# Fitting a nanobody to an antibiotic biosynthesis monooxygenase

A glutamate projects from a helix directly beside a leucine, presenting a negative charge and a hydrophobic side chain together. The pair belongs to our target, an antibiotic biosynthesis monooxygenase from a Dehalococcoidia bacterium, and the binder was a nanobody. All complexes here were modeled, and all binding outcomes were predictions drawn from them, not measurements.

Target sequence: MIVLIANLKVTEGKGNDVIEAFKEVVPKIRQDPGTVAYNILQAADDPDKITVYEKYENLEALQYHGQTEHFREFGRSTRDLFAGRAEITRYEEVV

Starting nanobody: QVQLQESGGGLVQAGDSLRLSCTTSGSTSSIDLTGWFRQAPGEEREFGASINRGGSTLYADSVKGRFTISRDNAKNTVYLQMNSLKAEDTAVYYCAAGTLERYTLFGFEYYWGQGTQVTVSS

Folding the sequences together gives this model.
């Protein structure tokens, strides 16, 4: 299992736009082979503070996710919504 | 800090085979996967095949059953055996290396080779 948590660097005031873009793509991402979970979290007190929880069976599933047309289109359509690289940490699922 | 060099491209006829090689250098112990992408004129780079640190492979549907990726760790070299080539396989083929430390929200930030031209005439 590969578990990733991404803390996004959202352009100020664009948090809800990011959420709308994710709503379009997440159902497709969840159907990708080997994608176990893909969840978008928005902080209750800061609409620009967004975290993504991602879980994949293996490295192949993670690679597949990055190569899908729906995810590549998401990347092209959201380029201007981010102010920098997401902070991504890999986790071990202990329970 | 990872460098990649492709070789083995050329002009062949439909139905022919060709083998590409990709030699990696630099911080090669950090590489989690190595693969091949291709780019036809006017198109975006398209995933072709990859092999990960554990030896597991992934292929695009357009090349499954015709292309085989393999690795020789002693030579830091990844191979792409391309069989039953078609005119639509004509592209510049790029070797790519990914590390989990360079994984982004939008996928791997690959290290890239300079590319090698494969031209398949019908």
């Amino acid at each position: 299992m590969i578990v990733l948590i991404a803390n996004l660097k959202v352009t100020e005031g664009k948090g809800n736009d990011v959420i709308e873009a994710f709503k379009e793509v997440v159902p497709k991402i969840r159907q990708d082979p080997g994608t176990v979970a893909y969840n978008i979290l928005q902080a209750a007190d800061d609409p620009d503070k967004i975290t993504v929880y991602e879980k994949y069976e293996n490295l192949e599933a993670l690679q597949y996710h990055g190569q899908t047309e729906h995810f590549r289109e998401f990347g092209r359509s959201t380029r201007d919504l981010f102010a920098g690289r997401a902070e991504i940490t890999r986790y071990e699922e202990v329970v | 800090q990872v460098q990649l060099q492709e070789s083995g491209g050329g002009l062949v006829q439909a139905g022919d085979s060709l083998r590409l090689s990709c030699t990696t250098s630099g911080s090669t112990s950090s590489i989690d996967l190595t693969g091949w992408f291709r780019q036809a004129p006017g198109e975006e780079r398209e995933f072709g095949a990859s092999i990960n640190r554990g030896g597991s492979t992934l292929y695009a549907d357009s090349v499954k059953g015709r292309f085989t990726i393999s690795r020789d760790n002693a030579k830091n070299t990844v191979y792409l055996q391309m069989n039953s080539l078609k005119a639509e396989d004509t592209a510049v083929y790029y070797c790519a290396a990914g590390t989990l430390e360079r994984y982004t929200l939008f996928g791997f930030e690959y290290y890239w080779g300079q590319g090698t031209q494969v031209t398949v005439s019908s």

Residues are numbered sequentially along each chain, not by an antibody scheme. Each substitution was made in the binder, on the best design so far.

## Step 1: Phe106Val

Phe106, in CDR3, lay against the target's Phe74, Gly75 and Phe82. The model predicted that valine would greatly weaken the interface, and the substitution was dropped.

No reliable pose emerged. A ring can lie close to a helix where glycine leaves room, and valine was probably too short to cover that surface and reach the phenylalanines.

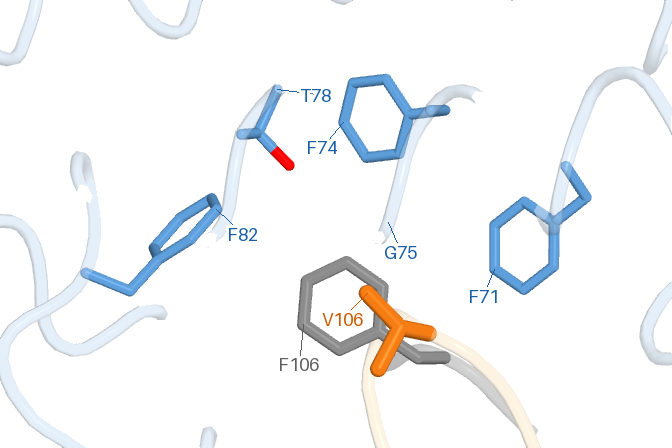
Phe106Val beside target Phe71, Phe74, Gly75 and Phe82, with the old side chain gray, the new one orange and the target's residues blue. Each close-up shows one of several predicted models, with close polar atoms joined by dashes; the text follows the consensus of the predictions, so the two can differ.

## Step 2: Ser56Val and Leu105Phe

Ser56, in CDR2, touched and hydrogen-bonded to the target's Glu60. Leu105, in CDR3, met the target's Leu8, Phe22 and Phe82. Carrying both substitutions, the binder improved in predicted binding and became the best design so far.

Val56 touched Glu60 without the hydrogen bond. Phe105 kept Leu8 and Phe22, left Phe82, and reached the target's Ala6, Val52 and Phe71. Elsewhere, binder Leu100 gained target Leu59 and binder Phe106 gained target Phe71, while binder Arg45 lost a backbone hydrogen bond to target Arg72. Better filling of a hydrophobic pocket is a plausible explanation, but neither substitution was tested alone.

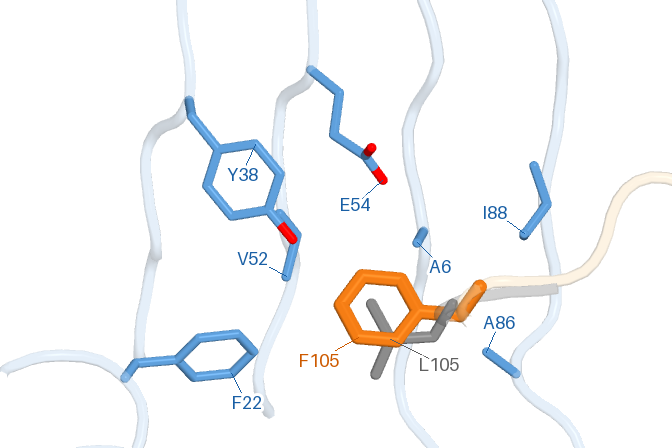
Leu105Phe among target Ala6, Phe22, Tyr38, Val52 and Ile88.

## Step 3: Phe105Trp

Phe105 now sat among the target's Ala6, Leu8, Phe22, Val52 and Phe71. The binder bearing tryptophan was predicted to do far worse than the best design so far, so phenylalanine stayed.

The model could not place this variant with confidence. Tryptophan's double ring was probably too bulky for a pocket that had accepted leucine and phenylalanine.

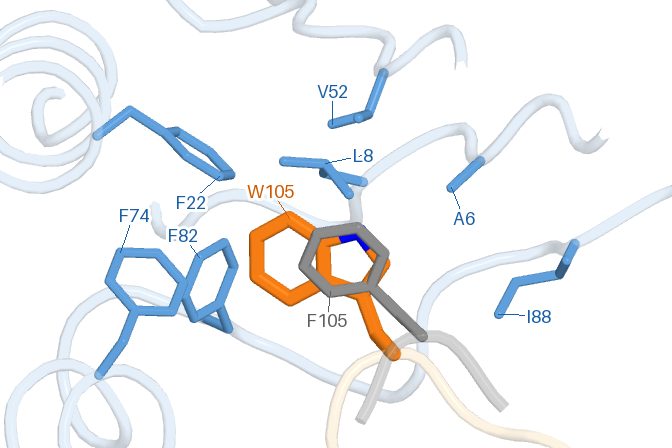
Phe105Trp among target Ala6, Leu8, Phe22, Val52 and Phe82.

## Step 4: Leu100Pro

Leu100, in CDR3, rested on the target's Leu59 and Arg90. Predicted affinity with proline showed a steep decline, and leucine was retained.

There was no trustworthy pose to inspect. Proline shortens the side chain, removes the backbone NH and restricts rotation, so it may have cost both the local packing and the loop's shape.

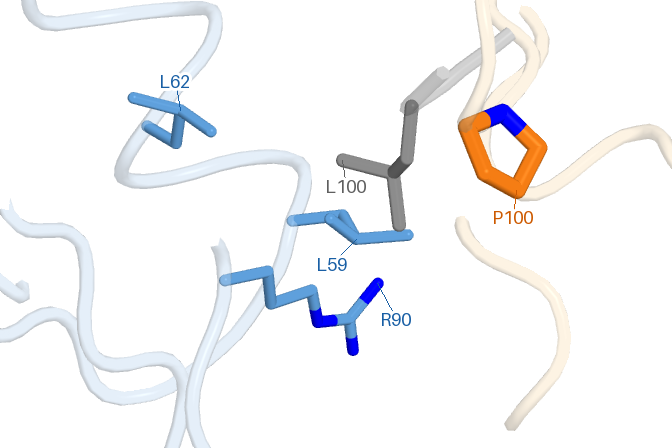
Leu100Pro near target Leu59, Leu62 and Arg90.

## Step 5: Thr104Glu

Thr104, in CDR3, only grazed the target's Arg85 and Ile88. The computed affinity of the glutamate variant came out behind the best design so far, and it was set aside.

Glu104 lay against Arg85 without forming a salt bridge, while binder Glu101 gained one with target Arg90. These added contacts did not explain the decline. Possibly a carboxylate so near the hydrophobic pocket was costly to strip of water.

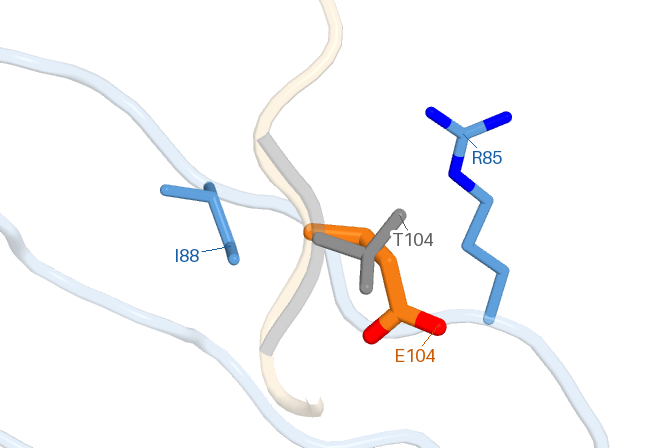
Thr104Glu beside target Arg85 and Ile88.

## Step 6: Val56Arg and Phe106Val

Val56 touched the target's Glu60, and Phe106 lay against its Phe71, Phe74, Gly75 and Phe82. The model judged the pair highly detrimental, and neither was kept.

No dependable pose resulted. Phe106Val had already fared very poorly alone and could account for this, so we learned little about arginine at position 56.

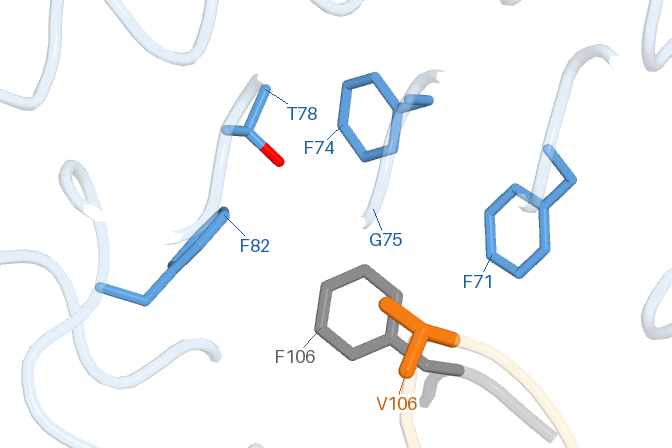
Phe106Val beside target Phe71, Phe74, Gly75, Thr78 and Phe82.

## Step 7: Leu58Gln and Phe105Met

Leu58, in CDR2, leaned on the target's Gln63, while Phe105 occupied the hydrophobic pocket. The substitutions were predicted to weaken the interface severely and were discarded.

The binder's placement became uncertain. Glutamine made a nonpolar contact residue polar, and methionine replaced a rigid ring with a flexible chain. Either could have been responsible.

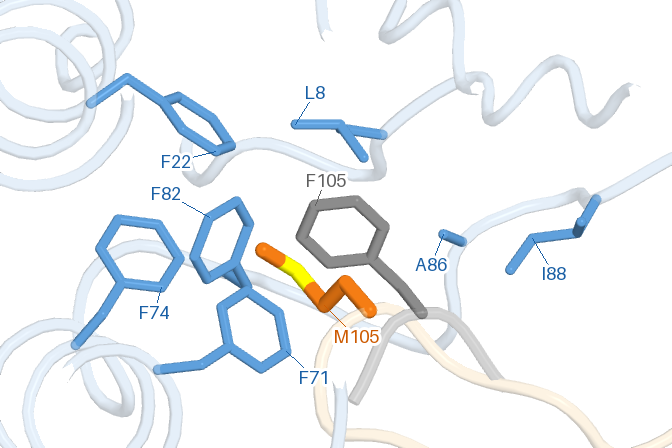
Phe105Met among target Leu8, Phe22, Phe71, Phe74 and Phe82.

## Step 8: Asp32Phe and Phe105Ile

Asp32, in CDR1, brushed the target's Leu59, and Phe105 held its pocket contacts. With both replaced, the binder was badly impaired in predicted binding, and the best design so far stood.

Again the model found no convincing pose. Isoleucine branches near the backbone and may have fitted the pocket poorly, but the new ring at position 32 could also have interfered.

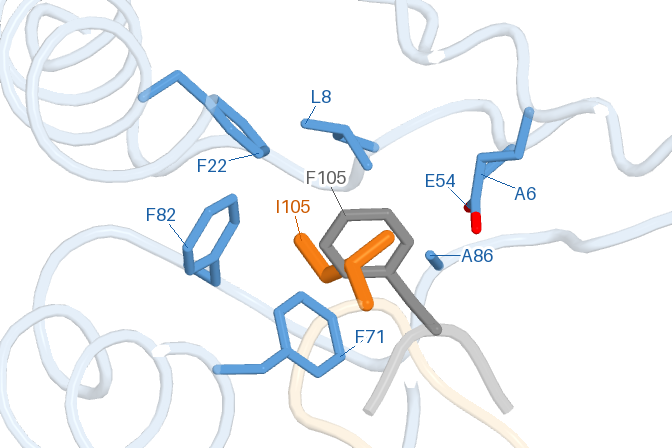
Phe105Ile among target Ala6, Leu8, Phe22, Phe71 and Phe82.

## Step 9: Asn52Thr

Asn52, in CDR2, hydrogen-bonded to the target's Glu60. The binder bearing threonine outperformed the best design so far in the prediction and replaced it.

Thr52 kept the hydrogen bond and also nestled against target Leu59 and Glu60, although binder Phe108 loosened its contact with target Gln63. Threonine probably suited this mixed surface because it offers a hydroxyl to the carboxylate and a methyl for packing.

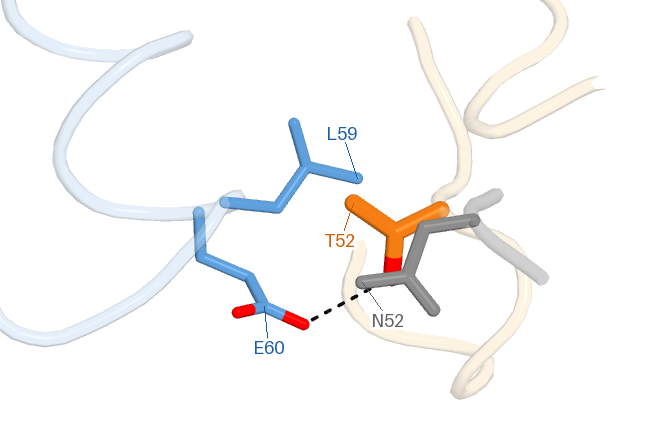
Asn52Thr beside target Leu59 and Glu60.

## Step 10: Leu58Tyr and Glu109Ser

Leu58 by now spanned the target's Gln63, Tyr64 and Gln67. Glu109, in CDR3, formed a salt bridge with the target's Arg85. Predicted affinity for the double variant fell sharply, and it was not carried forward.

Tyr58 met target Glu60 instead of leucine's three partners, and Ser109 made no lasting contact. Both the lost helix packing and the lost charge pair may have contributed.

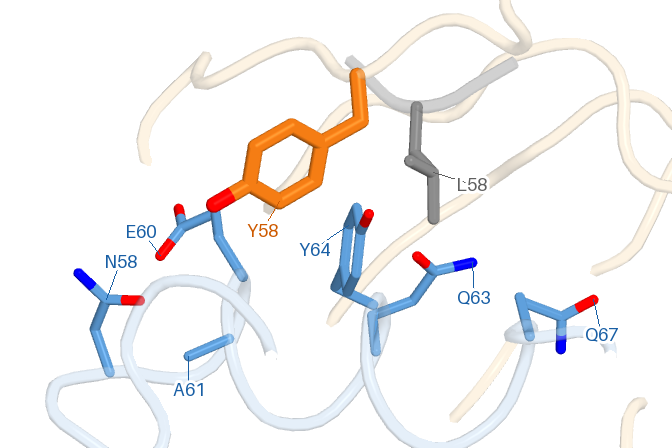
Leu58Tyr near target Glu60, Gln63, Tyr64 and Gln67.

## Step 11: Phe108Asn and Glu109Tyr

Phe108, in CDR3, lightly touched the target's Leu59 and Gln63, while Glu109 paired with its Arg85. The variant's computed affinity came out far behind the best design so far, so both original residues stayed.

The binder shifted. Asn108 skimmed target Gly66, and Tyr109 skimmed Gly66 and Gln67, with the salt bridge gone. Binder Thr52 traded target Leu59 and Glu60 for Gln63, binder Val56 reached target Leu59, and binder Glu44 approached the like charge of target Glu69. One or both of the replaced residues apparently helped hold the pose.

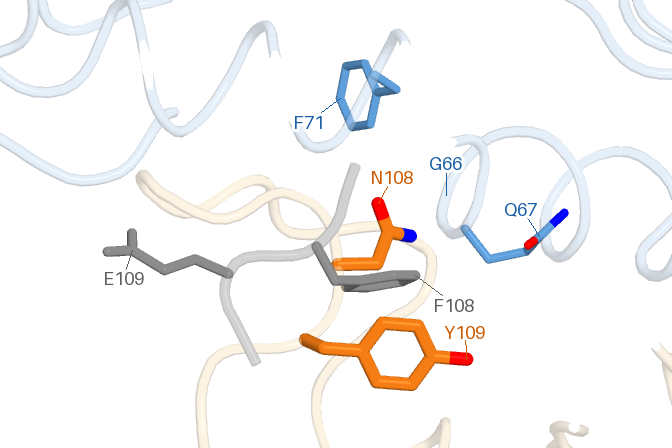
Phe108Asn and Glu109Tyr near target Gly66, Gln67 and Phe71, with the old binder laid onto the new pose.

## Step 12: Val56Ile and Phe108Tyr

Val56 rested on the target's Glu60, and Phe108 lay at the fringe of its Leu59 and Gln63. The model rated these substitutions strongly detrimental, and both were dropped.

Ile56 still touched Glu60, and Tyr108 grazed only Leu59. Binder Asp32 gained packing on target Leu59 and a salt bridge with target Arg90, while binder Leu100 lost Leu59. These modest changes did not explain so large a decline.

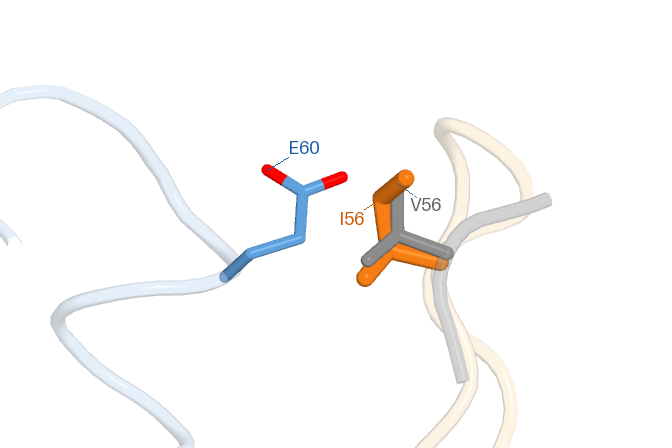
Val56Ile beside target Glu60.

## Step 13: Asp32Asn

Asp32 made only glancing contact with the target's Leu59. The model predicted that asparagine would weaken the interface, and aspartate remained.

Asn32 touched Leu59 just as lightly, so the contacts offered no explanation. The negative charge may have been useful at a distance, perhaps toward the target's Arg90.

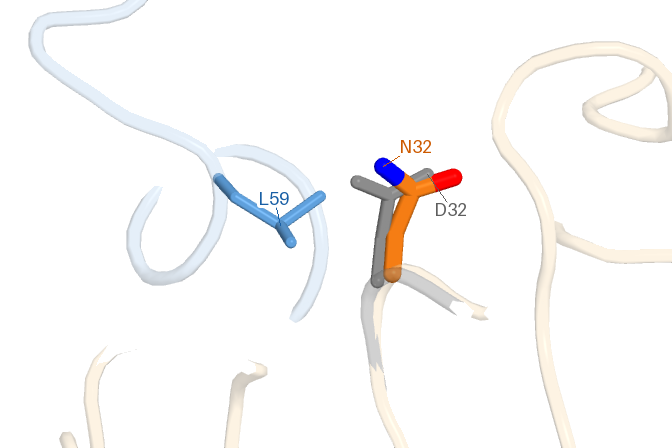
Asp32Asn near target Leu59.

## Step 14: Gly54Arg

Gly54, in CDR2, had no consistent contact with the target. Carrying arginine there, the binder improved in predicted binding and became the best design so far.

Arg54 formed a salt bridge with target Glu60. Its long, positively charged side chain probably helped by reaching that carboxylate from an unused position, with no existing contact given up.

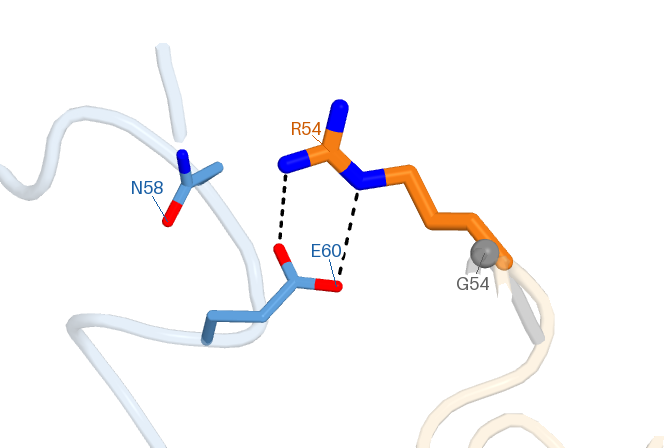
Gly54Arg near target Asn58 and Glu60.

## Step 15: Val56Pro

Val56 still lay against the target's Glu60. The binder bearing proline was predicted to underperform the best design so far, and valine was kept.

Pro56 touched Glu60 too, leaving the decline unexplained by contacts. Proline's constrained backbone may have strained CDR2.

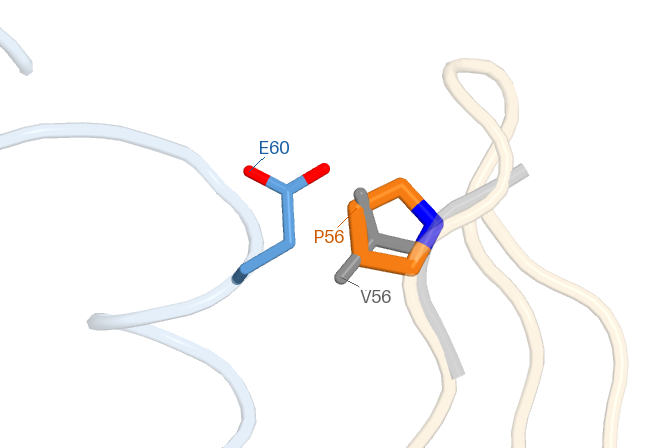
Val56Pro beside target Glu60.

## Step 16: Ser30Arg and Glu109Asp

Ser30, in CDR1, had no stable contact with the target, while Glu109 bridged to its Arg85. Predicted affinity declined with these substitutions, and neither was adopted.

Arg30 found no partner, and Asp109 kept the salt bridge. Binder Leu33 and Tyr103 gained target Leu59 and Ile88 respectively, but binder Arg54 lost its bridge to target Glu60. That loss may explain the result, though it could not be traced to either substitution.

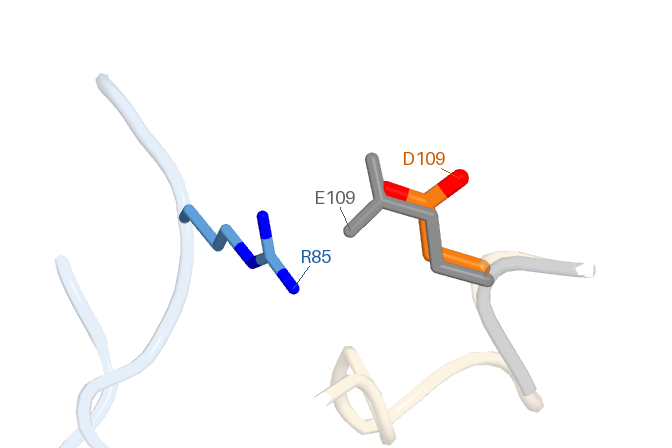
Glu109Asp beside target Arg85.

## What this target wants from a binder

The best design overall came from step 14 and carried Asn52Thr, Gly54Arg, Ser56Val and Leu105Phe. It was predicted to bind far better than the starting nanobody, with a confidently modeled interface.

Final nanobody: QVQLQESGGGLVQAGDSLRLSCTTSGSTSSIDLTGWFRQAPGEEREFGASITRRGVTLYADSVKGRFTISRDNAKNTVYLQMNSLKAEDTAVYYCAAGTLERYTFFGFEYYWGQGTQVTVSS

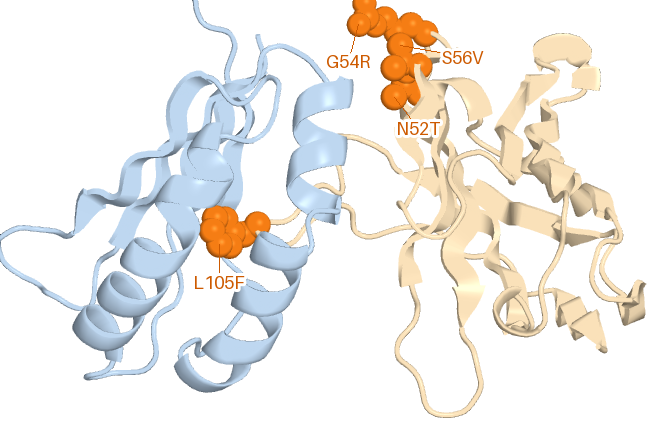
The whole final complex, with the target pale blue, the binder pale orange and the side chains that differ from the start as orange spheres.

The predictions favored a hydrophobic CDR3 core. Phe105 occupied the pocket lined by target Ala6, Leu8, Phe22, Val52 and Phe71, and Phe106 covered target Phe71, Phe74, Gly75 and Phe82. Binder Leu100 and Phe108 packed against target Leu59, and Tyr103, never varied, met target Leu4 and Leu62.

Around the target's Glu60, they favored a small hydrogen-bonding threonine at binder position 52, a long positive arginine at 54, and valine over proline at 56. They also supported keeping binder Leu58 along the helix and Glu109 opposite target Arg85, although those two were only changed alongside other residues.

The predictions argued against enlarging binder position 105 to tryptophan, shrinking 106 to valine, placing proline at 56 or 100, adding glutamate at 104, and neutralizing Asp32 with asparagine. Methionine and isoleucine at 105 and replacements at 108 were also suspect, on the weaker evidence of paired substitutions.